The target was a carrier domain-containing protein from Acetobacteraceae.

Target sequence: MLQLAAIPSIPHLPRLRTVLCDVLGVPHAKASLDLDLAEALACDEHDRHEVVVAMDVHYGIAVRDDEVEACETIADILRLVAAKHAQERRLYN

Starting antibody Fv, with VH and VL each numbered sequentially: VH: EVQLVESGGGLVQPGKSLKLSCEASGFTFDDYNMHWVRQAPGRGLESVAYISDDGSTTKYADAVKGRFTVSRDNAKNLLFLQMNILKSEDTAMYYCARDIFGLEYWGQGTMVTVSS VL: DIQMTQSPSSLPASLGDRVTINCQASQDRRGNLNWYQQKPGKAPKLLIYYNNNLADGVPSRFSGSGSGRDSSFTISSLESEDIGSYYCQQDHRRPLTFGPGTKLEIK

The two are predicted to dock like this:
């Protein structure tokens, strides 16, 4: 079912954080938004691809692997995903 | 509705201290990184301090390192800026702002004037 | 820290003009570039986040673009309510840093 853009452009932050922490294998109690994906979380190319898959599954948005590769922290991924979500809402308006 | 309300500004003499507060409402405060941003009269915006959502990481502009301390009380939805050894160049409107998706929400600001 | 430059510093323009403001970061900001409008006596208002995304309620005449170190902000057709100061801001590294600002005035 297609939904028109009465939905806020930025997704519900607690739900998005939960999805990302689950994908990255990070306990929520230890998941500061500033944690470095490579150094603190040992996040590799496979983990970053799992983020791409999760965004498609949970939000129906297309995030490219090279865009996630450019992210350094959980907050960077949140900003990327929010921007993609907003762009898709604009297309339906 | 998201609201940020700064308080604690005023006129102080150089070398003295002042503590600013920002009260947050309408959102889950401990989900968000927070910032203090200042603007001297007639001048541009300058980031002052940053604090992560859980308070574990802080960053400061070079001009205030060693003099200012940012902190937060997530149980009370409060953000603080302790300003020590104030200088005339610290005279500015001080805003708190909510991070992550750009600084979408700002307070109305509290004015700090440092003058002898 | 990432230093930001912005040009022009002052921009007189006529109603209906296409207005462009440029911003450059000292290093690749990787899409993390925001634009703000500030009216006299008011707190800044977010217009554009993550390079080219309009914040909620921002008119479509505003747009952002750029990559690497370079960014631009455009108003396609200037309206009288667009008077104010405009700031770019990098969102890649903490502390955040702002450009020095551009004062947009109607001729």
């Amino acid at each position: 079912m297609l939904q028109l853009a009465a939905i806020p452009s930025i997704p519900h932050l607690p739900r998005l954080r939960t999805v990302l922490c689950d994908v990255l294998g990070v306990p929520h109690a230890k998941a500061s938004l500033d944690l470095d994906l490579a150094e603190a979380l040992a996040c590799d190319e496979h983990d970053r691809h799992e983020v791409v898959v999760a965004m498609d599954v949970h939000y129906g948005i297309a995030v490219r692997d090279d865009e996630v590769e450019a992210c350094e922290t959980i907050a960077d991924i949140l900003r990327l995903v929010a921007a993609k979500h907003a762009q898709e809402r604009r297309l339906y308006n | 509705e998201v609201q940020l309300v700064e308080s604690g500004g005023g006129l102080v003499q150089p070398g003295k201290s002042l503590k600013l507060s920002c009260e947050a409402s309408g959102f889950t405060f401990d989900d968000y990184n927070m910032h203090w941003v200042r603007q001297a009269p007639g001048r541009g915006l300058e980031s002052v301090a940053y604090i992560s959502d859980d308070g574990s990481t802080t960053k400061y502009a070079d001009a205030v390192k060693g003099r200012f301390t940012v902190s937060r009380d997530n149980a009370k939805n409060l953000l603080f800026l302790q300003m020590n050894i104030l200088k005339s160049e610290d005279t500015a409107m001080y805003y708190c702002a909510r991070d992550i998706f750009g600084l979408e929400y700002w307070g109305q600001g509290t004015m700090v004037t440092v003058s002898s | 820290d990432i230093q930001m430059t912005q040009s022009p510093s002052s921009l007189p323009a006529s109603l209906g003009d296409r207005v462009t403001i440029n911003c450059q970061a000292s290093q690749d900001r990787r899409g993390n570039l925001n634009w703000y409008q500030q009216k006299p006596g008011k707190a800044p208002k977010l217009l554009i986040y993550y390079n080219n995304n309009l914040a909620d309620g921002v008119p479509s005449r505003f747009s952002g673009s750029g990559s690497g170190r370079d960014s631009s902000f455009t108003i396609s057709s200037l309206e009288s309510e667009d008077i104010g100061s405009y700031y770019c801001q990098q969102d890649h590294r903490r502390p955040l840093t702002f450009g020095p600002g551009t004062k947009l005035e109607i001729k």

All structures and the effect of every swap were predicted by computation, not measured.

## Mutant 1: VH T57S

VH Thr57, in CDR-H2, only grazed target Asp34. As for T57S, the binder was predicted to bind about as well as before. Serine kept the same faint contact, suggesting that threonine's methyl group mattered little. Hydrogen bonds appeared elsewhere, to target Arg79 and Ala70, without evident benefit. The starting design remained the baseline.

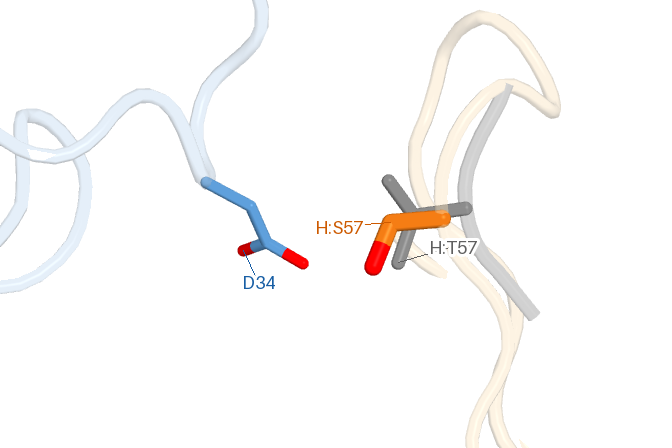
VH T57S beside target Asp34, with the old side chain gray, the new one orange and target residues blue. These views use one predicted model apiece and draw its polar contacts as dashes; the text goes by what most predictions agree on, which may be fewer bonds.

## Mutant 2: VH T57Y and VL Y50W

VH Thr57 lay at the edge of target Asp34, while VL Tyr50, in CDR-L2, rested against target Leu80 and Ala83. The predicted outcome of T57Y with Y50W was a large loss of binding. The complex could not be modelled reliably. Either bulkier side chain might have crowded the interface, and neither swap was kept.

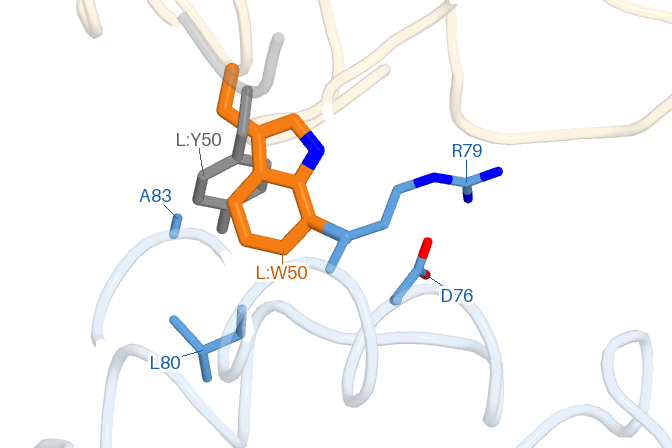
VL Y50W with target Asp76, Arg79, Leu80 and Ala83.

## Mutant 3: VL H92R

VL His92, in CDR-L3, made marginal contact with target Glu72. On swapping it for arginine, predicted binding improved. VL Arg92 formed a salt bridge with that glutamate, probably because arginine reaches farther than histidine and is more reliably charged. Salt bridges also appeared from VH Asp99 to target Arg79 and from VL Arg94 to target Asp34, along with a backbone hydrogen bond from VH Ile100 to target Arg79. This mutant became the baseline.

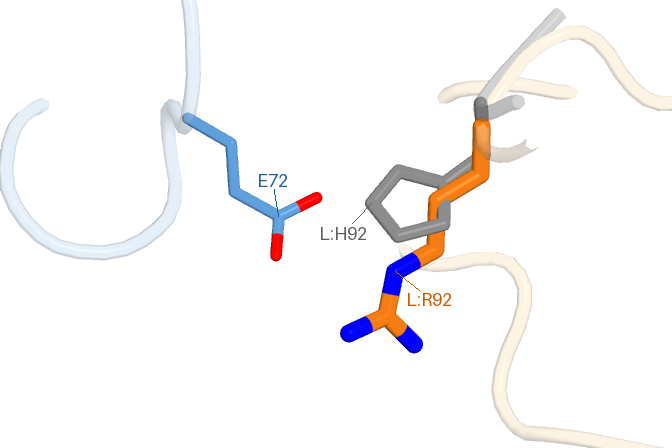
VL H92R with target Glu72.

## Mutant 4: VH S52Y and VL N32Q

VH Ser52, in CDR-H2, brushed target Ser32 and Asp34, and VL Asn32, in CDR-L1, brushed target Asp76 and Arg79. The variant carrying S52Y and N32Q showed a large loss in computed affinity. No dependable binding geometry emerged. Both positions may have lacked room for a larger residue, but their effects could not be separated. The baseline stood.

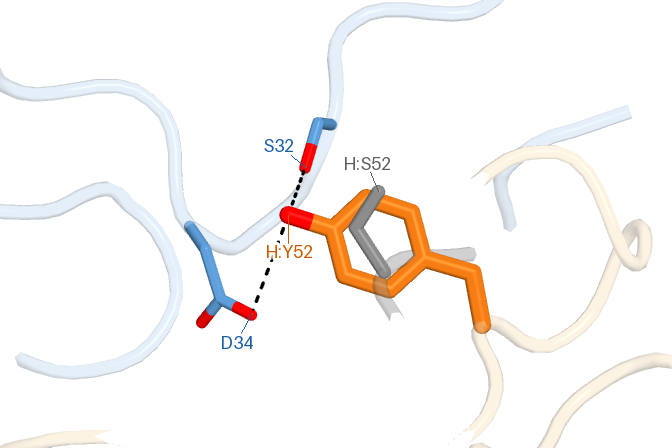
VH S52Y with target Ser32 and Asp34.

## Mutant 5: VH I100V

VH Ile100, in CDR-H3, nestled against target Leu33 and Leu78, and its backbone hydrogen-bonded to target Arg79. With I100V, predicted binding held steady. Valine lost target Leu33 but kept the other two contacts. New contacts from VH Phe101 to target Leu13 and from the VL Asp91 backbone to target Arg79 may have compensated. Isoleucine was retained.

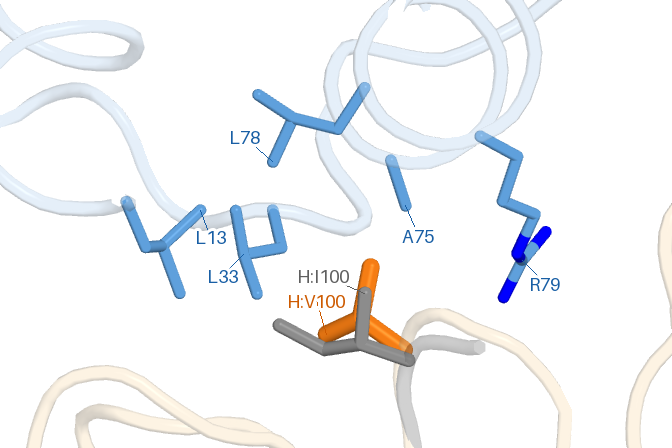
VH I100V with target Leu13, Leu33, Ala75, Leu78 and Arg79.

## Mutant 6: VH T57S

In the current baseline, VH Thr57 had no consistent target contact. As for T57S on this background, modelled binding ended up about the same. Serine only skimmed target Asp34, apparently too lightly to matter, and the swap was not kept.

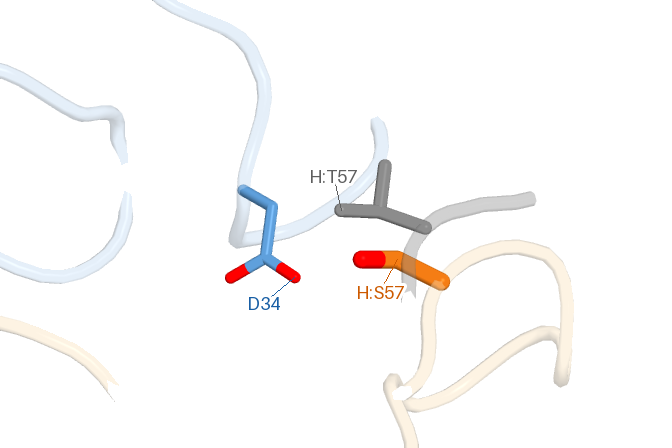
VH T57S with target Asp34.

## Mutant 7: VH F101G and VL R94P

VH Phe101, in CDR-H3, lay across target Leu78, Arg79 and Ala82, and VL Arg94, in CDR-L3, formed a salt bridge with target Asp34. The outcome of F101G with R94P was a steep drop in predicted binding. The binder could not be placed with confidence. Glycine removed a broad hydrophobic surface, while proline removed a charge and constrained the backbone, so either could have been responsible. Both were discarded.

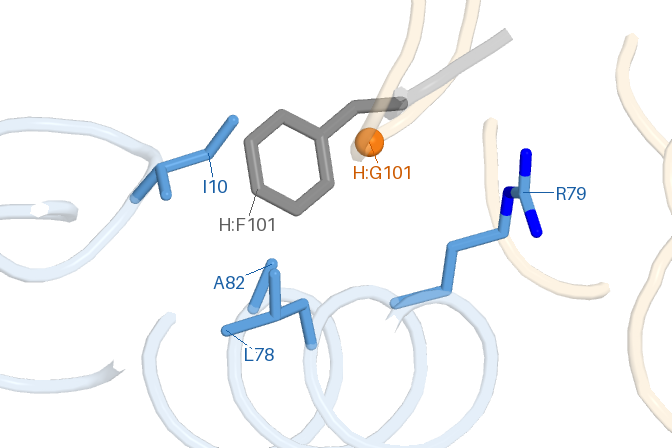
VH F101G with target Ile10, Leu78, Arg79 and Ala82.

## Mutant 8: VH S52K and VH T57R

VH Ser52 lightly touched target Ser32 and Asp34, and VH Thr57 had no stable partner. On introducing S52K and T57R, predicted binding suffered badly. The modelled arrangement was too uncertain to assign contacts. Although target Asp34 offered an opposite charge, two long cationic side chains may have overcrowded CDR-H2 or repelled VL Arg94, which already paired with it. The baseline was unchanged.

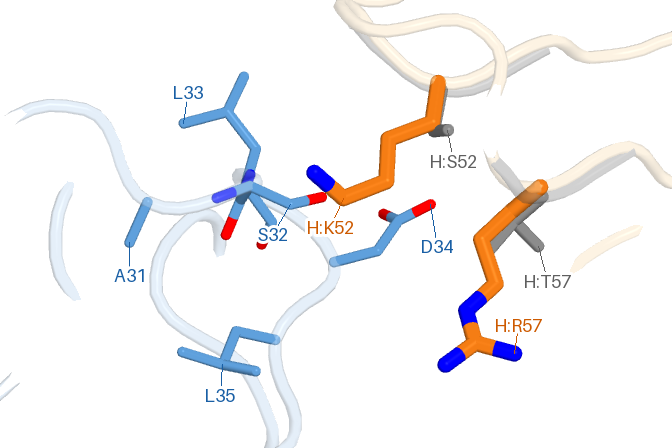
VH S52K and T57R laid onto the baseline's pose, with target Ala31, Ser32, Leu33, Asp34 and Leu35.

## Mutant 9: VL R30Y

VL Arg30, in CDR-L1, lay against target Glu72 in a salt bridge and hydrogen-bonded to the backbone of target Ala70. Variant R30Y showed no appreciable change in computed affinity. Tyrosine leaned on target Ala70, while VL Arg92 took over the backbone hydrogen bond and VH contacts formed with target Ser32 and Asp34. The lost salt bridge was probably redundant, since VL Arg92 also engaged target Glu72. The swap was not adopted.

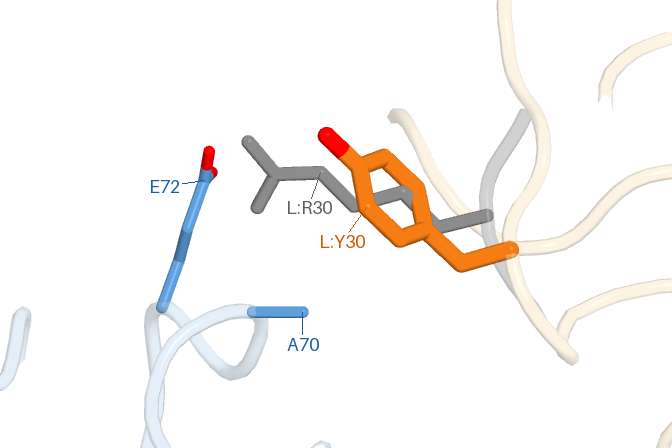
VL R30Y with target Ala70 and Glu72.

## Mutant 10: VH D99W and VH F101R

In CDR-H3, VH Asp99 paired with target Arg79, and VH Phe101 covered target Leu78, Arg79 and Ala82. The expected outcome of D99W with F101R was far weaker binding. No trustworthy complex was obtained. Together the swaps removed an acidic partner of target Arg79 and put a like charge beside it on a largely nonpolar patch, a plausible cause that could not be pinned on either alone. Both were dropped.

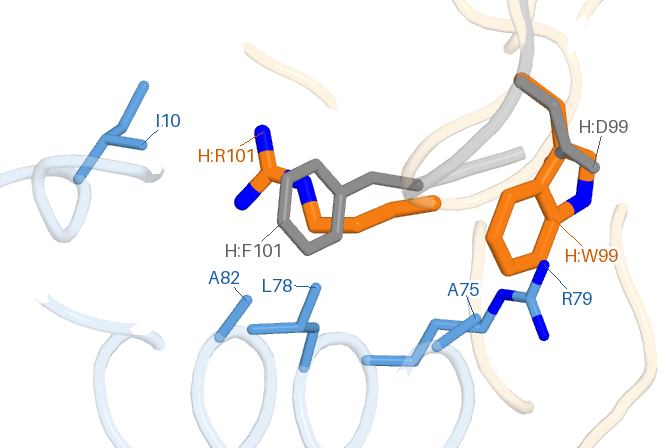
VH D99W and F101R laid onto the baseline's pose, with target Ile10, Ala75, Leu78, Arg79 and Ala82.

## Mutant 11: VH D30Q

VH Asp30, in CDR-H1, had only glancing contact with target Arg17. On changing it to glutamine, predicted binding was essentially unaffected. VH Gln30 found no lasting partner, and the original charge seemed too peripheral to contribute much. The baseline was kept.

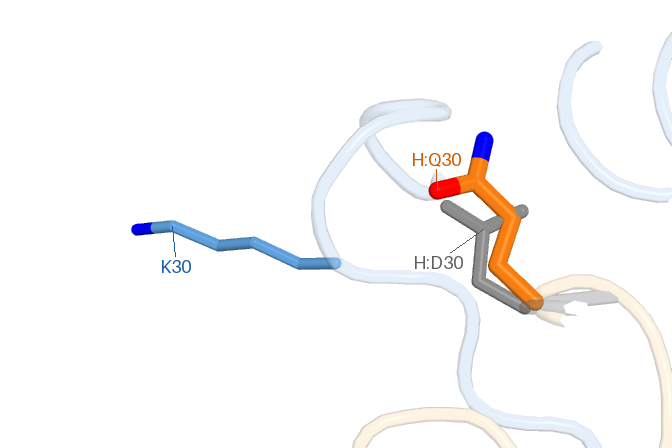
VH D30Q with target Lys30.

## Mutant 12: VH N33D

VH Asn33, in CDR-H1, sat against target Leu33 and hydrogen-bonded to target Asp34. Variant N33D showed a loss in predicted affinity. The new carboxylate lay close to that of target Asp34, and VH Asp53 lost its packing against target Leu33. As the shape hardly changed, replacing a hydrogen-bond donor with a repelling charge was the likely cause. The swap was rejected.

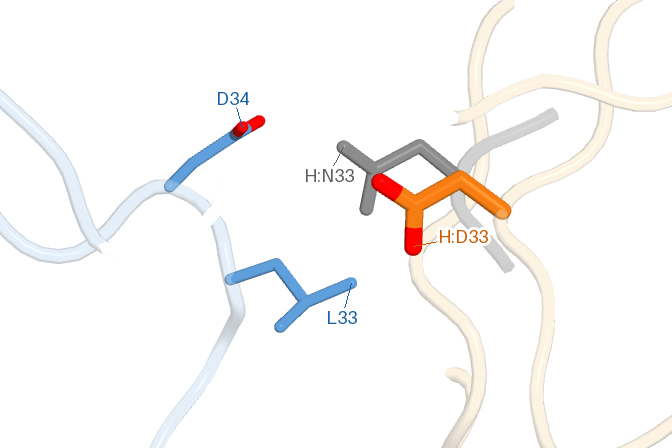
VH N33D with target Leu33 and Asp34.

## Mutant 13: VH N33M

The baseline still had VH Asn33 contacting target Leu33 and Asp34. With N33M, modelled binding improved. Methionine stayed against target Leu33 and gave up the hydrogen bond to target Asp34. Elsewhere, VL Asn53 gained a hydrogen bond to target Gln87, and the VL Asp91 backbone gained one to target Arg79. A flexible, nonpolar side chain probably suited the target's leucine without repelling its neighbouring acid. This became the baseline.

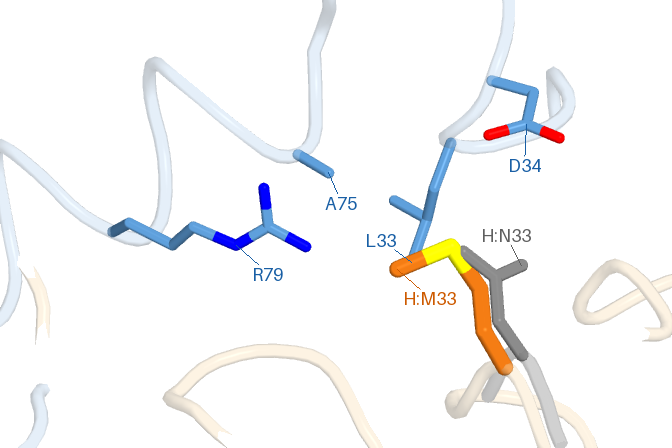
VH N33M with target Leu33, Asp34, Ala75 and Arg79.

## Mutant 14: VL Y50V

VL Tyr50 pressed against target Arg79 and Leu80. As for Y50V, the binder ended up with far worse predicted binding. Valine reached only target Ala83. Although VH Met33 gained contact with target Ala75, the salt bridges from VH Asp99 to target Arg79 and from VL Arg30 to target Glu72 disappeared. The ring likely both covered the helix and helped position target Arg79, which a short, branched side chain could not do. Tyrosine stayed.

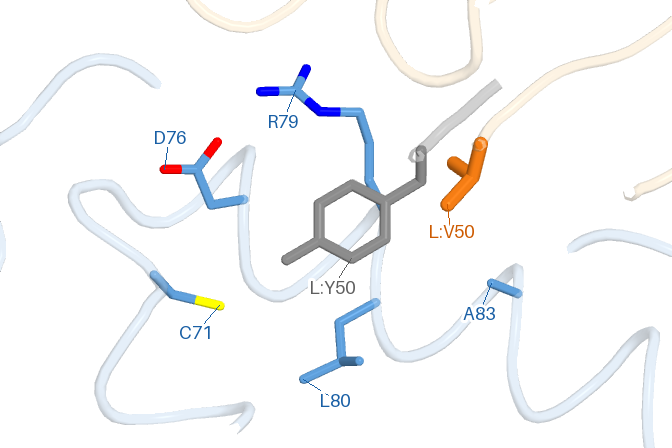
VL Y50V with target Cys71, Asp76, Arg79, Leu80 and Ala83.

## Mutant 15: VH S56K and VL N53A

VH Ser56, in CDR-H2, grazed target Ser32, while VL Asn53, in CDR-L2, touched target Ala83 and hydrogen-bonded to target Gln87. The predicted outcome of S56K with N53A was an improvement in binding. VH Lys56 made no persistent contact, and VL Ala53 kept only target Ala83. VL Tyr49 settled against target Ala82, and VL Arg92 bonded to the backbone of target Ala70. Meanwhile VL Arg30 let go of target Glu72, and VL Asp91 lost its backbone bond to target Arg79.

Alanine may have let CDR-L2 sit closer to the helix, but the contacts did not establish which swap helped. Both entered the baseline.

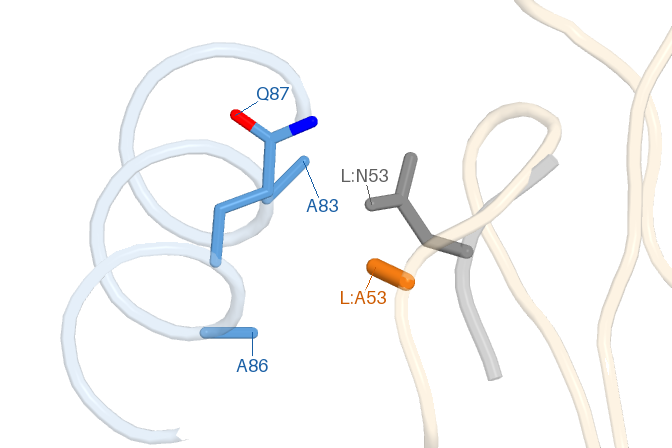
VL N53A with target Ala83, Ala86 and Gln87.

## Mutant 16: VL A55M and VL L96Y

Neither VL Ala55, in CDR-L2, nor VL Leu96, in CDR-L3, regularly contacted the target. The variant with A55M and L96Y showed about the same computed affinity. VL Met55 just reached target Arg90, and VL Tyr96 hydrogen-bonded to target Arg79. That arginine already had several partners, so another may have added little. Neither swap was carried forward.

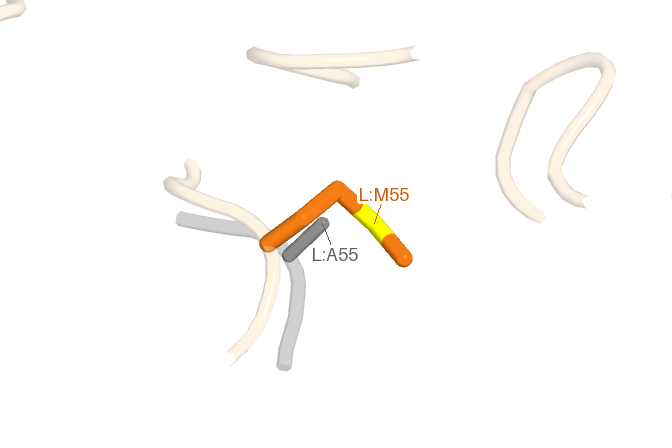
VL A55M, with no target residue near enough to be drawn.

## Mutant 17: VH T57S and VH F101L

VH Thr57 brushed target Asp34, and VH Phe101 rested on target Leu78, Arg79 and Ala82. With T57S and F101L, predicted binding held steady. VH Ser57 hydrogen-bonded to target Asp34, and VH Leu101 contacted target Leu13, Arg79 and Ala82. Packing around target Asp34 increased, but VH Asp31 lost its salt bridge to target Arg17 and VH Tyr32 left target Leu13. Leucine seemed to preserve the hydrophobic role, though gains and losses may have cancelled. The baseline was retained.

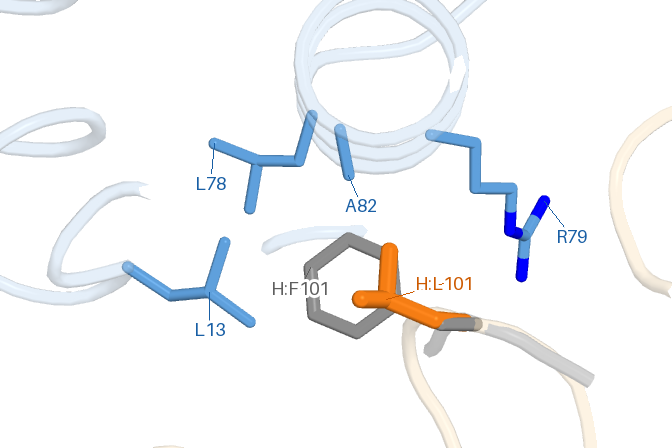
VH F101L with target Leu13, Leu78, Arg79 and Ala82.

## Final design

The best design was mutant 15, carrying VH N33M and S56K with VL N53A and H92R. It was predicted to bind far better than the starting design, and its interface was modelled with confidence.

Final sequence: VH: EVQLVESGGGLVQPGKSLKLSCEASGFTFDDYMMHWVRQAPGRGLESVAYISDDGKTTKYADAVKGRFTVSRDNAKNLLFLQMNILKSEDTAMYYCARDIFGLEYWGQGTMVTVSS VL: DIQMTQSPSSLPASLGDRVTINCQASQDRRGNLNWYQQKPGKAPKLLIYYNNALADGVPSRFSGSGSGRDSSFTISSLESEDIGSYYCQQDRRRPLTFGPGTKLEIK

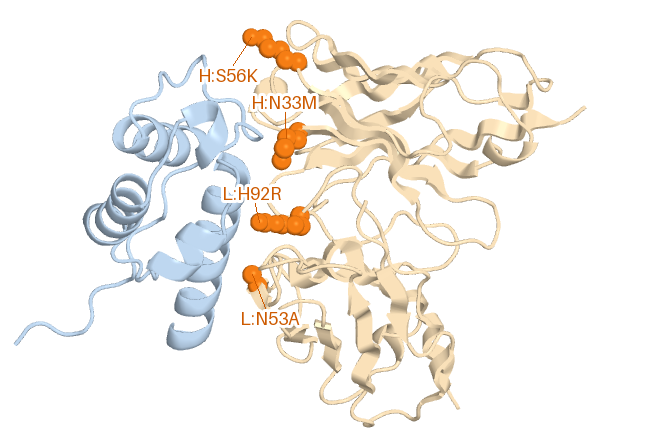
The whole final complex, with the target pale blue, the binder pale orange and side chains that differ from the start as orange spheres.

## What the predictions favored

The predictions favored hydrophobic cover for the target helix from Leu78 to Ala83, supplied chiefly by VH Ile100, VH Phe101 and VL Tyr50. Valine was tolerated at VH 100, as was leucine at VH 101 alongside VH T57S, but valine at VL 50 was very costly. Target Arg79, within this patch, was paired with two acids, VH Asp99 and VL Asp91. A small alanine at VL 53 was favored together with lysine at VH 56, though neither was tested alone.

On the flanks, the predictions favored arginine at VL 92, which in the final model bridged target Glu72 and Asp76, with VL Arg93 also engaging the glutamate. Against target Leu33, VH 33 did best with nonpolar methionine. VH Asp31 and Asp53 paired with target Arg17, although neither was varied.

The clearest things to avoid were an acid at VH 33, beside target Asp34, and loss of the VL Tyr50 ring. Double swaps that enlarged VH 52 or 57, or put glycine or arginine at VH 101, were also strongly disfavored, with individual blame unresolved. Extra hydrogen bonds did not reliably raise predicted affinity, and matching charge and nonpolar surface appeared to matter more.